CspE nanobody: what each substitution does at the interface

The target is cold shock-like protein CspE, possibly one domain of it: MSKIKGNVKWFNESKGFGFITPEDGSKDVFVHFSAIQSNGFKTLAEGQSVEFEITEGAKGPSAANVISL
The starting design is a nanobody, numbered sequentially along the chain: QVQLQESGGGTVQPGGSLKLSCSAAPELASYISLMGWFRQAPGQEREFVAGIYMRLGIAYYADSVKGRFTISRDNAMNAVYLQMNSVKAEDTAVYYCAAYVRWRTSSGSEYVDYWGQGTQVTVSS

Co-folded model of the target and the binder:
């Protein structure tokens, strides 16, 4: 899978998910907390730059291997 | 001013158990999104041990402690615990409680990590 860059649109720790806006202008991509690759807290801040892959999840396309830049 | 207070550190034999506690100051507690534990052994970088989503109650762990350690929270959501079972020599470290907080200011939301002062855990025969 190709790596894609984007910015976190929002992430809700109370729900455990959010959305990423890809830099190429494509549709926002769903991100579940389990996709976050972190050496610390698994969360994302609004506006944060990330790199990720798109994969098919149980409920459609979602982000995978989300890494903070 | 102390925002996070750890307790429960000490010496434990290999294969033994120890429980760490961390309490958050009341004024901080309602803003905490996640809490967790990190540890640092001499000469090593601080590493993640376990985290918990304070609202969801969902926990996750570093691979090195899965199946041996359990993180939990109290009902008031102002404290977390780390139950350490089947401890090994490599678990020897200073353990730090940490909290991930959204802090509202006049200019919007600010995201801040808070850290305790650490508690020593020593695994020795």
């Amino acid at each position: 899978m190709s790596k894609i860059k984007g910015n976190v649109k929002w992430f809700n720790e109370s729900k455990g998910f959010g959305f990423i806006t890809p830099e190429d202008g494509s549709k926002d991509v769903f991100v579940h907390f389990s996709a976050i690759q972190s050496n610390g807290f698994k969360t994302l801040a609004e506006g944060q730059s990330v790199e990720f892959e798109i994969t098919e999840g149980a409920k459609g396309p979602s982000a995978a291997n989300v890494i903070s830049l | 001013q102390v925002q996070l207070q750890e307790s429960g550190g000490g010496t434990v034999q290999p294969g033994g158990s120890l429980k760490l506690s961390c309490s958050a100051a009341p004024e901080l507690a309602s803003y905490i999104s996640l809490m967790g534990w990190f540890r640092q052994a001499p000469g090593q970088e601080r590493e993640f041990v376990a985290g918990i989503y304070m609202r969801l109650g969902i926990a996750y762990y570093a691979d090195s402690v899965k199946g041996r350690f359990t993180i939990s929270r109290d009902n008031a959501m102002n404290a977390v615990y780390l139950q350490m079972n089947s401890v090994k020599a490599e678990d020897t470290a200073v353990y730090y409680c940490a909290a991930y907080v959204r802090w509202r200011t006049s200019s919007g939301s600010e995201y801040v990590d808070y850290w305790g002062q650490g508690t020593q855990v020593t695994v020795s025969s």

The structures and binding effects described here are all computed, not measured, and any of them could be wrong.

Per the model, p.Tyr53Arg with p.Tyr111Phe, made on the starting nanobody, probably lowers affinity for the target, and by a wide margin. Tyr53 sits in CDR2, where it packs against the target's Glu13 and Phe33 and its side chain hydrogen-bonds to the backbone of the target's Lys42. Arg53 keeps that hydrogen bond, adds one to the backbone of Glu13 plus a salt bridge with it, and reaches Gly16. In CDR3, Phe111 stays against the target's Ala45, as Tyr111 does. The extra contacts don't account for the drop; one possible reason is the loss of an aromatic ring beside Phe33. The starting nanobody remains the current lead.

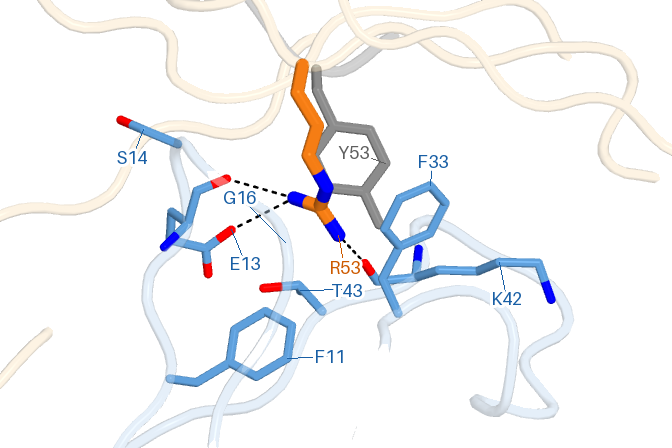
Close-up of p.Tyr53Arg, with the old side chain in gray, the new one in orange and the target's residues, including Glu13, Phe33 and Lys42, in blue. Only one of the repeated predictions is pictured each time, with dashes for its possible hydrogen bonds; the text counts only contacts that most of the models share.

Here's the takeaway for p.Leu34Val, p.Arg55Lys and p.Tyr100Lys together: predicted binding deteriorates. In CDR1, Leu34 touches the target's Glu13, Phe41 and Thr43, and the shorter Val34 gives up Glu13. Lys55, in CDR2, stays against the target's Ser14 as Arg55 does. In CDR3, Lys100 holds the same two neighbors as Tyr100, the target's Phe41 and Thr43. Elsewhere, the binder's Arg102 drops its hydrogen bond to the backbone of the target's Phe11. A flexible, charged lysine is probably a poorer partner for Phe41 than an aromatic ring, though the three changes can't be separated. The lead is unchanged.

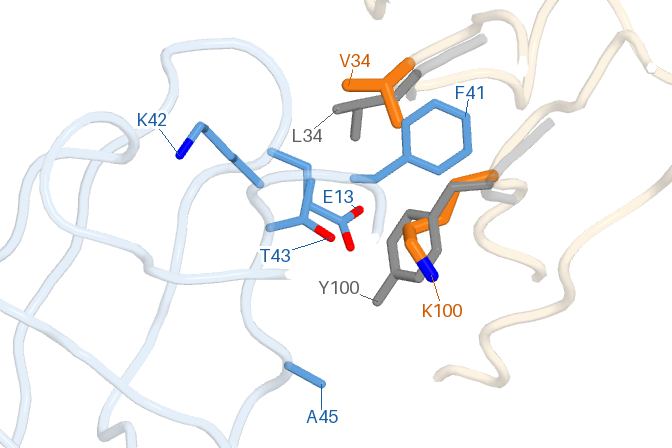
Close-up of p.Leu34Val and p.Tyr100Lys, with the target's Glu13, Phe41, Lys42, Thr43 and Ala45.

p.Met35Leu plus p.Leu56Thr: a much worse binder, by prediction. Met35, in CDR1, only grazes the target's Phe41. Leu56, in CDR2, packs against the target's Ser14 and Lys15. With both changes the model can't settle on a reliable arrangement, so there are no new contacts to compare. Threonine is smaller and more polar than leucine, which may weaken the packing at position 56. The lead stays as it is.

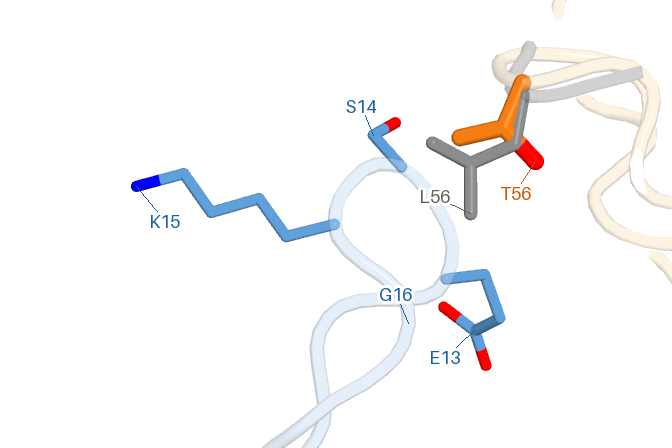
Close-up of p.Leu56Thr, laid onto the earlier design's pose, with the target's Glu13, Ser14, Lys15 and Gly16.

Per the model, p.Ser33Leu with p.Tyr100Met probably lowers affinity for the target. Position 33 is in CDR1, and both Ser33 and Leu33 pack against the target's Glu13. In CDR3, Met100 keeps Tyr100's contacts with the target's Phe41 and Thr43. The one recorded loss is the hydrogen bond from the binder's Arg102 to the backbone of the target's Phe11. Methionine is greasy but not aromatic, so it may suit Phe41 less well than tyrosine. The pair is not carried forward.

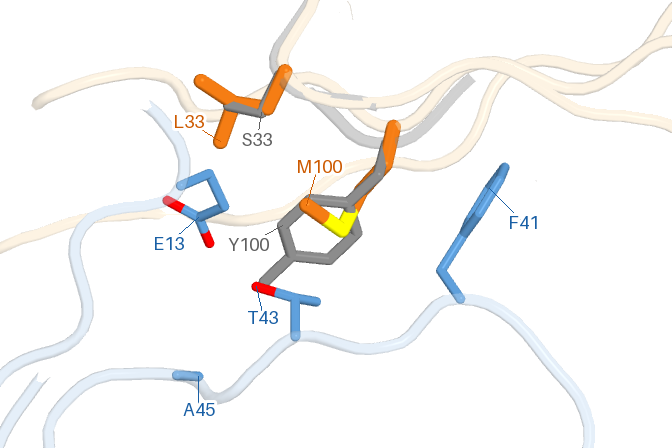
Close-up of p.Ser33Leu and p.Tyr100Met, with the target's Glu13, Phe41, Thr43 and Ala45.

Here's the takeaway for p.Leu34Arg and p.Leu56Lys: predicted binding deteriorates badly. The two leucines sit in CDR1 and CDR2. Leu34 touches the target's Glu13, Phe41 and Thr43, while Leu56 covers Ser14 and Lys15. The model finds no trustworthy placement for the variant, so the fate of those contacts is unknown. A plausible problem is Lys56, which brings a positive charge towards the target's own Lys15. Neither substitution is kept.

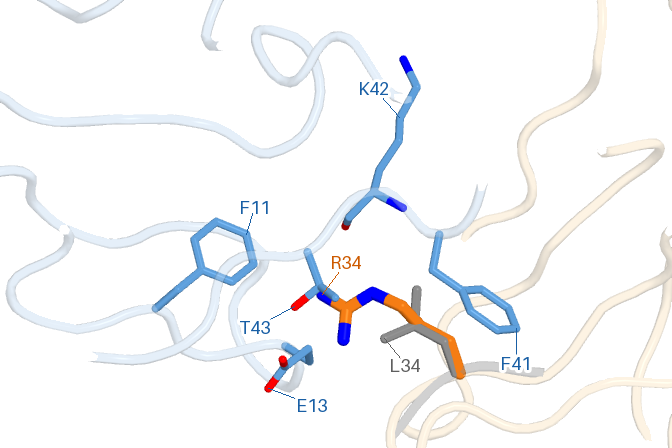
Close-up of p.Leu34Arg, laid onto the earlier design's pose, with the target's Phe11, Glu13, Phe41, Lys42 and Thr43.

p.Ala98Met plus p.Ala99Val: a far worse binder, the model expects. Both alanines are in CDR3. Ala98 packs against the target's Phe41, and Ala99 only brushes it. The modelled interface is too uncertain to say where the larger side chains go. Methionine is much bulkier than alanine, so crowding against Phe41 is a reasonable guess, but the two changes are not separated. The lead keeps both alanines.

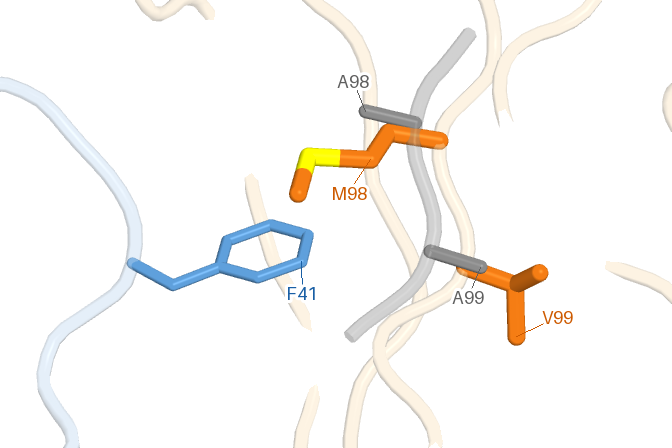
Close-up of p.Ala98Met and p.Ala99Val, with the target's Phe41.

Per the model, p.Leu34Trp, p.Tyr53Lys and p.Tyr100Leu together probably lower affinity for the target, by a large amount. They alter three contact points at once: Leu34 in CDR1, against the target's Glu13, Phe41 and Thr43; Tyr53 in CDR2, against Glu13, Phe33 and the backbone of Lys42; and Tyr100 in CDR3, against Phe41 and Thr43. No dependable pose comes out, so the new contacts can't be read. Two tyrosine rings disappear from a site that offers Phe33 and Phe41, which may be part of the cost. The lead does not change.

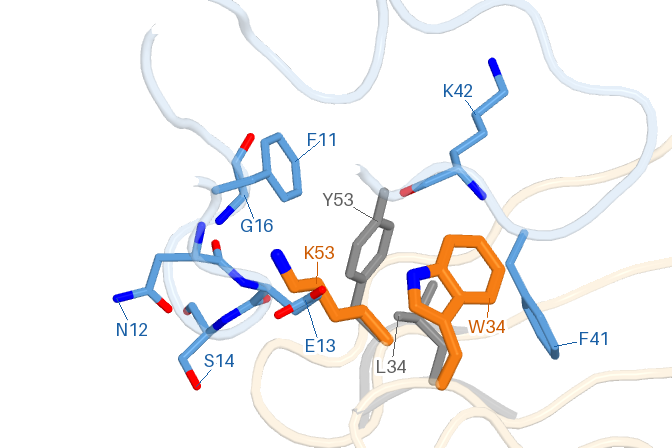
Close-up of p.Leu34Trp and p.Tyr53Lys, laid onto the earlier design's pose, with target residues including Glu13, Gly16, Phe41 and Lys42.

Here's the takeaway for p.Ser33Leu and p.Ile58Val: predicted binding improves. In CDR1, Leu33 rests against the target's Glu13, as Ser33 does. In CDR2, Val58 stays on the target's Phe33, as Ile58 does. The binder's Tyr60 now also reaches Phe41, while Arg102 loses its hydrogen bond to the backbone of Phe11. The gain may come from the greasier side chain at position 33, but p.Ser33Leu also appears in the weaker pair with p.Tyr100Met, so its own effect is unclear. Both substitutions are carried forward in a new current lead.

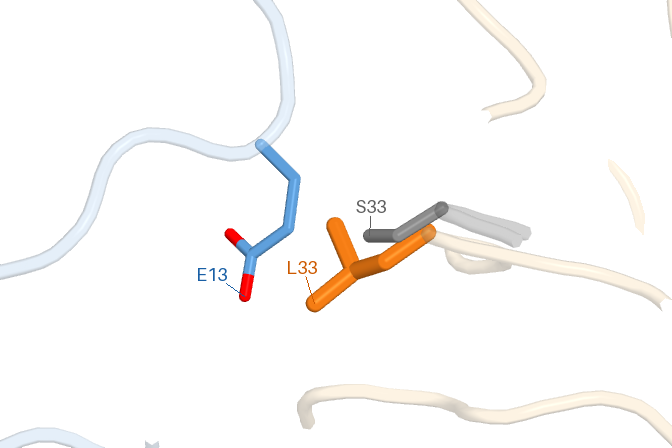
Close-up of p.Ser33Leu, with the target's Glu13.

p.Leu34Gly, p.Met35Phe and p.Arg104Lys: a far worse binder, by prediction. Leu34 and Met35 are neighbors in CDR1, the first packing on the target's Glu13, Phe41 and Thr43 and the second just grazing Phe41. Arg104, in CDR3, forms a salt bridge with the target's Glu46. The model is not confident of any interface for this variant. Glycine has no side chain to cover what Leu34 covers, which is one likely weakness among three changes. The lead stands.

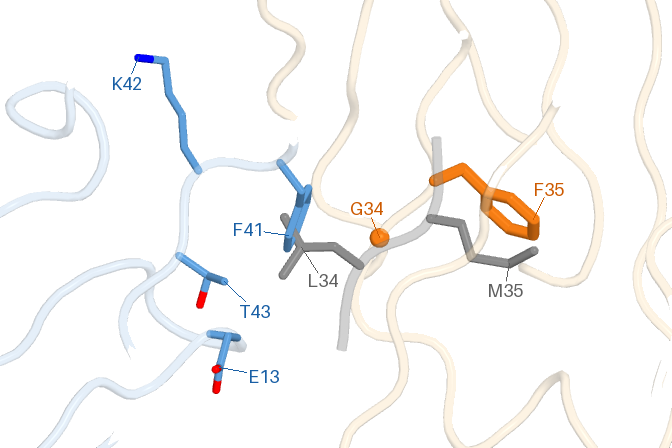
Close-up of p.Leu34Gly and p.Met35Phe, with the target's Glu13, Phe41, Lys42 and Thr43.

Per the model, p.Tyr53Gln with p.Leu56Tyr probably lowers affinity for the target. Both positions are in CDR2. Gln53 hydrogen-bonds to the target's Glu13 but gives up Phe33 and the backbone of Lys42. Tyr56 finds no lasting partner, where Leu56 packs on the target's Ser14. The whole binder shifts: Tyr60 moves onto Glu13 and Ser14 and Tyr100 hydrogen-bonds to the target's Gln48, while Leu33, Phe48 and Arg55 lose their contacts with Glu13, Gly40 and Ser14. Glutamine has no ring to set against Phe33, a likely part of the loss. The lead is retained.

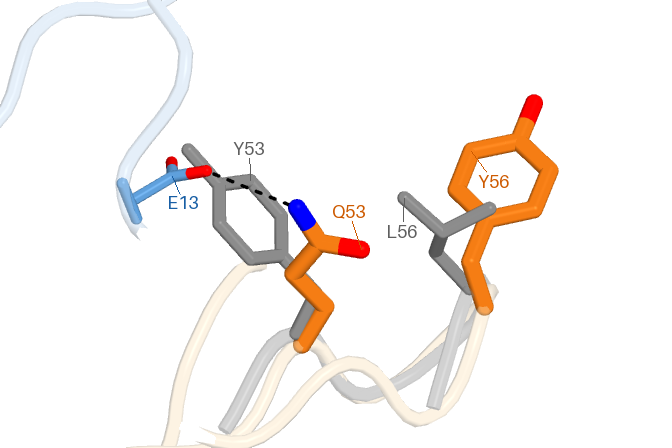
Close-up of p.Tyr53Gln and p.Leu56Tyr, with the old binder laid onto the new pose and the target's Glu13 drawn.

Here's the takeaway for p.Leu33Pro, p.Leu34Lys and p.Leu56Met: predicted binding deteriorates sharply. In the lead, Leu33 packs on the target's Glu13, Leu34 on Glu13, Phe41 and Thr43, and Leu56 on Ser14. The variant's pose is too uncertain to show what replaces them. Proline restricts the backbone, so it may disturb the shape of CDR1, though the other two changes could matter as much. All three leucines stay in the lead.

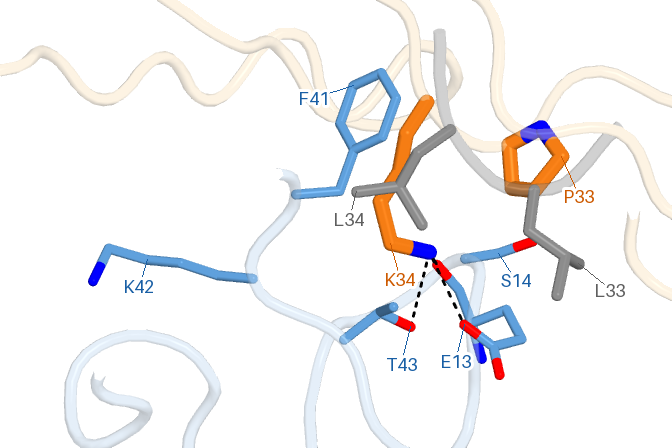
Close-up of p.Leu33Pro and p.Leu34Lys, with the target's Glu13, Ser14, Phe41, Lys42 and Thr43.

p.Leu34Gln, p.Tyr53Phe and p.Tyr111Arg: a better binder, the model predicts. In CDR1, Gln34 keeps the target's Phe41 and hydrogen-bonds to the backbone of Lys42, but leaves Glu13 and Thr43. In CDR2, Phe53 stays on Phe33 and gains Gly16, losing Glu13 and Tyr53's hydrogen bond to the Lys42 backbone. In CDR3, Arg111 swaps contacts with Ala45 and the backbone of Glu46 for a salt bridge with Glu13, to which Tyr100 now hydrogen-bonds. Arg55 loses Ser14, and Tyr60 loses Phe41. Placing a positive charge by the acidic Glu13 is a likely contributor, but the shares are unknown. All three substitutions join the new current lead.

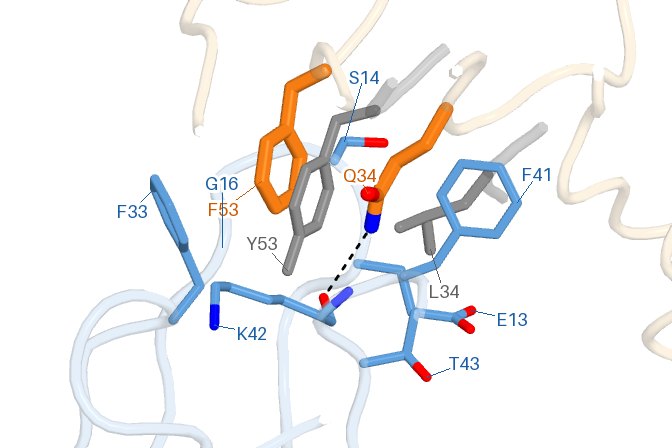
Close-up of p.Leu34Gln and p.Tyr53Phe, with target residues including Glu13, Phe33, Phe41 and Lys42.

Per the model, p.Phe53Trp with p.Ala99Val probably lowers affinity for the target. In CDR2, Trp53 keeps Phe53's contacts with the target's Gly16 and Phe33 and adds Glu13 and Ser14. In CDR3, Val99 grazes Phe41 just as Ala99 does, and the binder's Tyr60 regains Phe41. Nothing in these contacts explains the decline; the larger tryptophan may simply fit less comfortably. Phe53 and Ala99 remain in the lead.

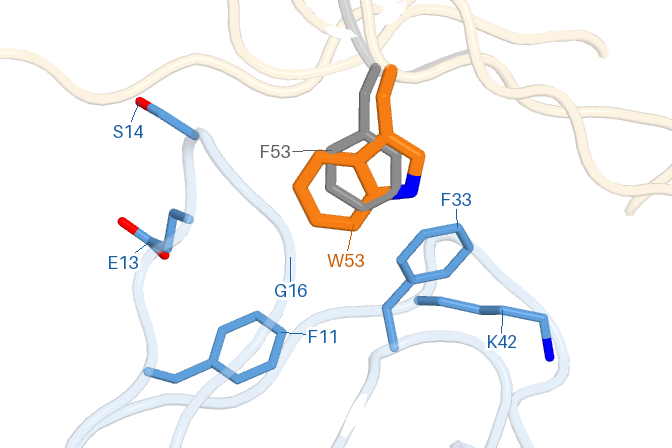
Close-up of p.Phe53Trp, with target residues including Glu13, Ser14, Gly16 and Phe33.

Here's the takeaway for p.Arg55Ala and p.Leu56Ile: predicted binding improves. These neighbors are in CDR2. Arg55 has no steady partner in the lead, and Ala55 makes only a glancing contact with the target's Ser14. Ile56 packs on the target's Lys15 exactly as Leu56 does. The contacts hardly change, so they say little about the gain; removing a positive charge near Lys15 may help. Both substitutions enter the new current lead.

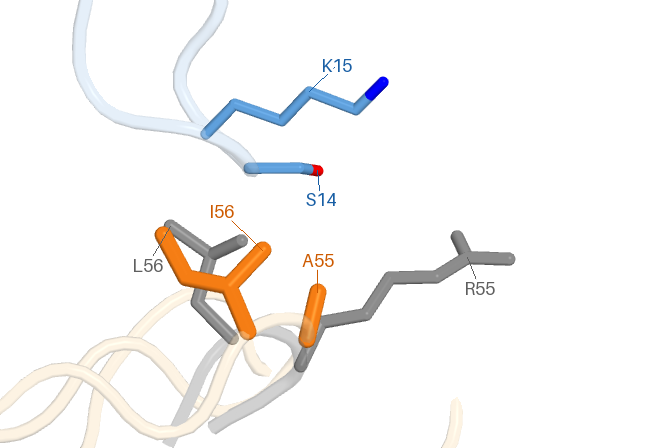
Close-up of p.Arg55Ala and p.Leu56Ile, with the target's Ser14 and Lys15.

p.Ala55Met plus p.Tyr60His: a worse binder, by prediction. Both are CDR2 positions. Met55 packs on the target's Ser14 and Lys15, more than Ala55 manages. His60 keeps Tyr60's packing on Phe33 and Lys42 but loses its hydrogen bond to the Lys42 backbone. That lost bond may outweigh the added packing. The lead keeps Ala55 and Tyr60.

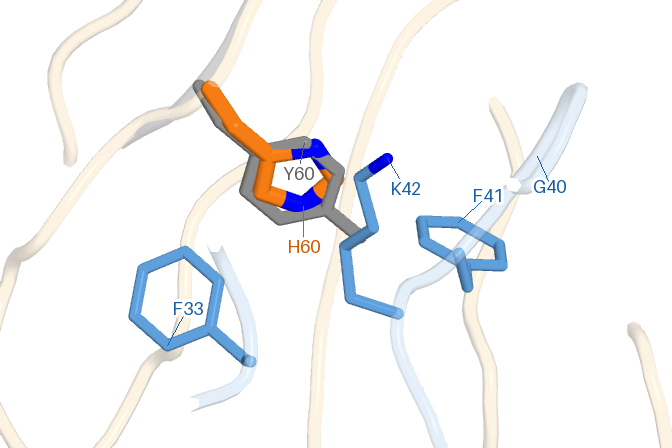
Close-up of p.Tyr60His, with the target's Phe33, Gly40, Phe41 and Lys42.

Per the model, p.Leu33His, p.Val58Gln and p.Tyr60Gln together probably lower affinity for the target. In CDR1, His33 stays on Glu13 and adds a hydrogen bond to Ser14. In CDR2, Gln58 remains on Phe33, while Gln60 keeps its packing on Phe33 and Lys42 but not the hydrogen bond to the Lys42 backbone. In CDR3, Tyr100 and Arg102 pack on Glu13 and Tyr100 hydrogen-bonds to Thr43, but Arg111 loses its salt bridge with Glu13. Polar glutamine is probably a weaker match than valine for the greasy Phe33. None of the three is adopted.

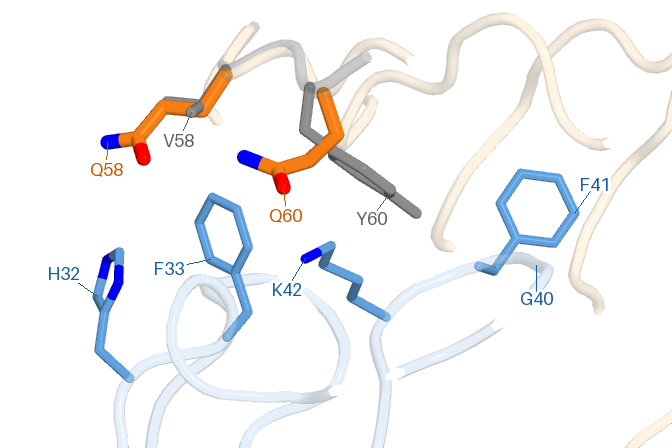
Close-up of p.Val58Gln and p.Tyr60Gln, with the target's His32, Phe33, Gly40, Phe41 and Lys42.

The best design overall is therefore the lead that gains p.Arg55Ala and p.Leu56Ile. It also carries p.Ser33Leu, p.Leu34Gln, p.Tyr53Phe, p.Ile58Val and p.Tyr111Arg, and is predicted to bind far better than the starting nanobody: QVQLQESGGGTVQPGGSLKLSCSAAPELASYILQMGWFRQAPGQEREFVAGIFMAIGVAYYADSVKGRFTISRDNAMNAVYLQMNSVKAEDTAVYYCAAYVRWRTSSGSERVDYWGQGTQVTVSS

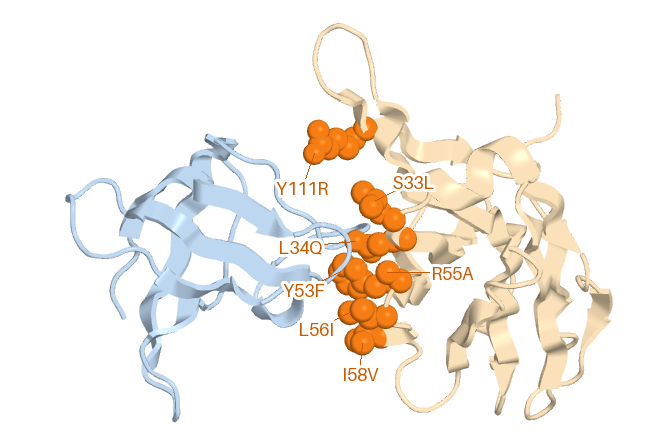
The whole final complex, with the target in pale blue, the binder in pale orange and the side chains that differ from the start as orange spheres.

What this target wants from a binder, as far as the predictions go, is a mix of greasy packing and well-placed charge. Every variant combines substitutions, so these preferences belong to positions seen in company, not to proven single effects.

The target's Glu13 favors positive partners in CDR3: Arg102 and Arg111 both form salt bridges with it in the final design, and Tyr100 adds a hydrogen bond. Tyr100 also covers Phe41 and Thr43, and the variants that replace it with lysine, methionine or leucine all fare worse.

The target's Phe33 favors a flat, greasy surface from CDR2. Phenylalanine at position 53 belongs to the best design, while arginine, lysine, glutamine and tryptophan all appear in weaker variants. Valine suits position 58, and glutamine there coincides with a loss. At position 60, tyrosine packs on Phe33 and Lys42 and bonds to the Lys42 backbone; histidine and glutamine lose that bond.

At position 34, the predictions favor glutamine, which is polar but uncharged; valine, arginine, tryptophan, glycine and lysine all sit in weaker variants. Position 56, beside Lys15, seems to want a medium-sized greasy residue such as isoleucine, not threonine, lysine or tyrosine. Position 55 does best with small alanine, and leucine at position 33 features in the best design, though its own contribution is unsettled.

The things to avoid are extra positive charge near Lys15, polar replacements facing Phe33, and, more tentatively, bulk at Ala98 against Phe41. The framework residues Phe38 and Phe48, which pack around Gly40, are never varied, so keeping them is the cautious choice. More contacts alone are a poor guide: Arg53, Trp53 and Met55 all gain some, yet each belongs to a variant predicted to bind less well.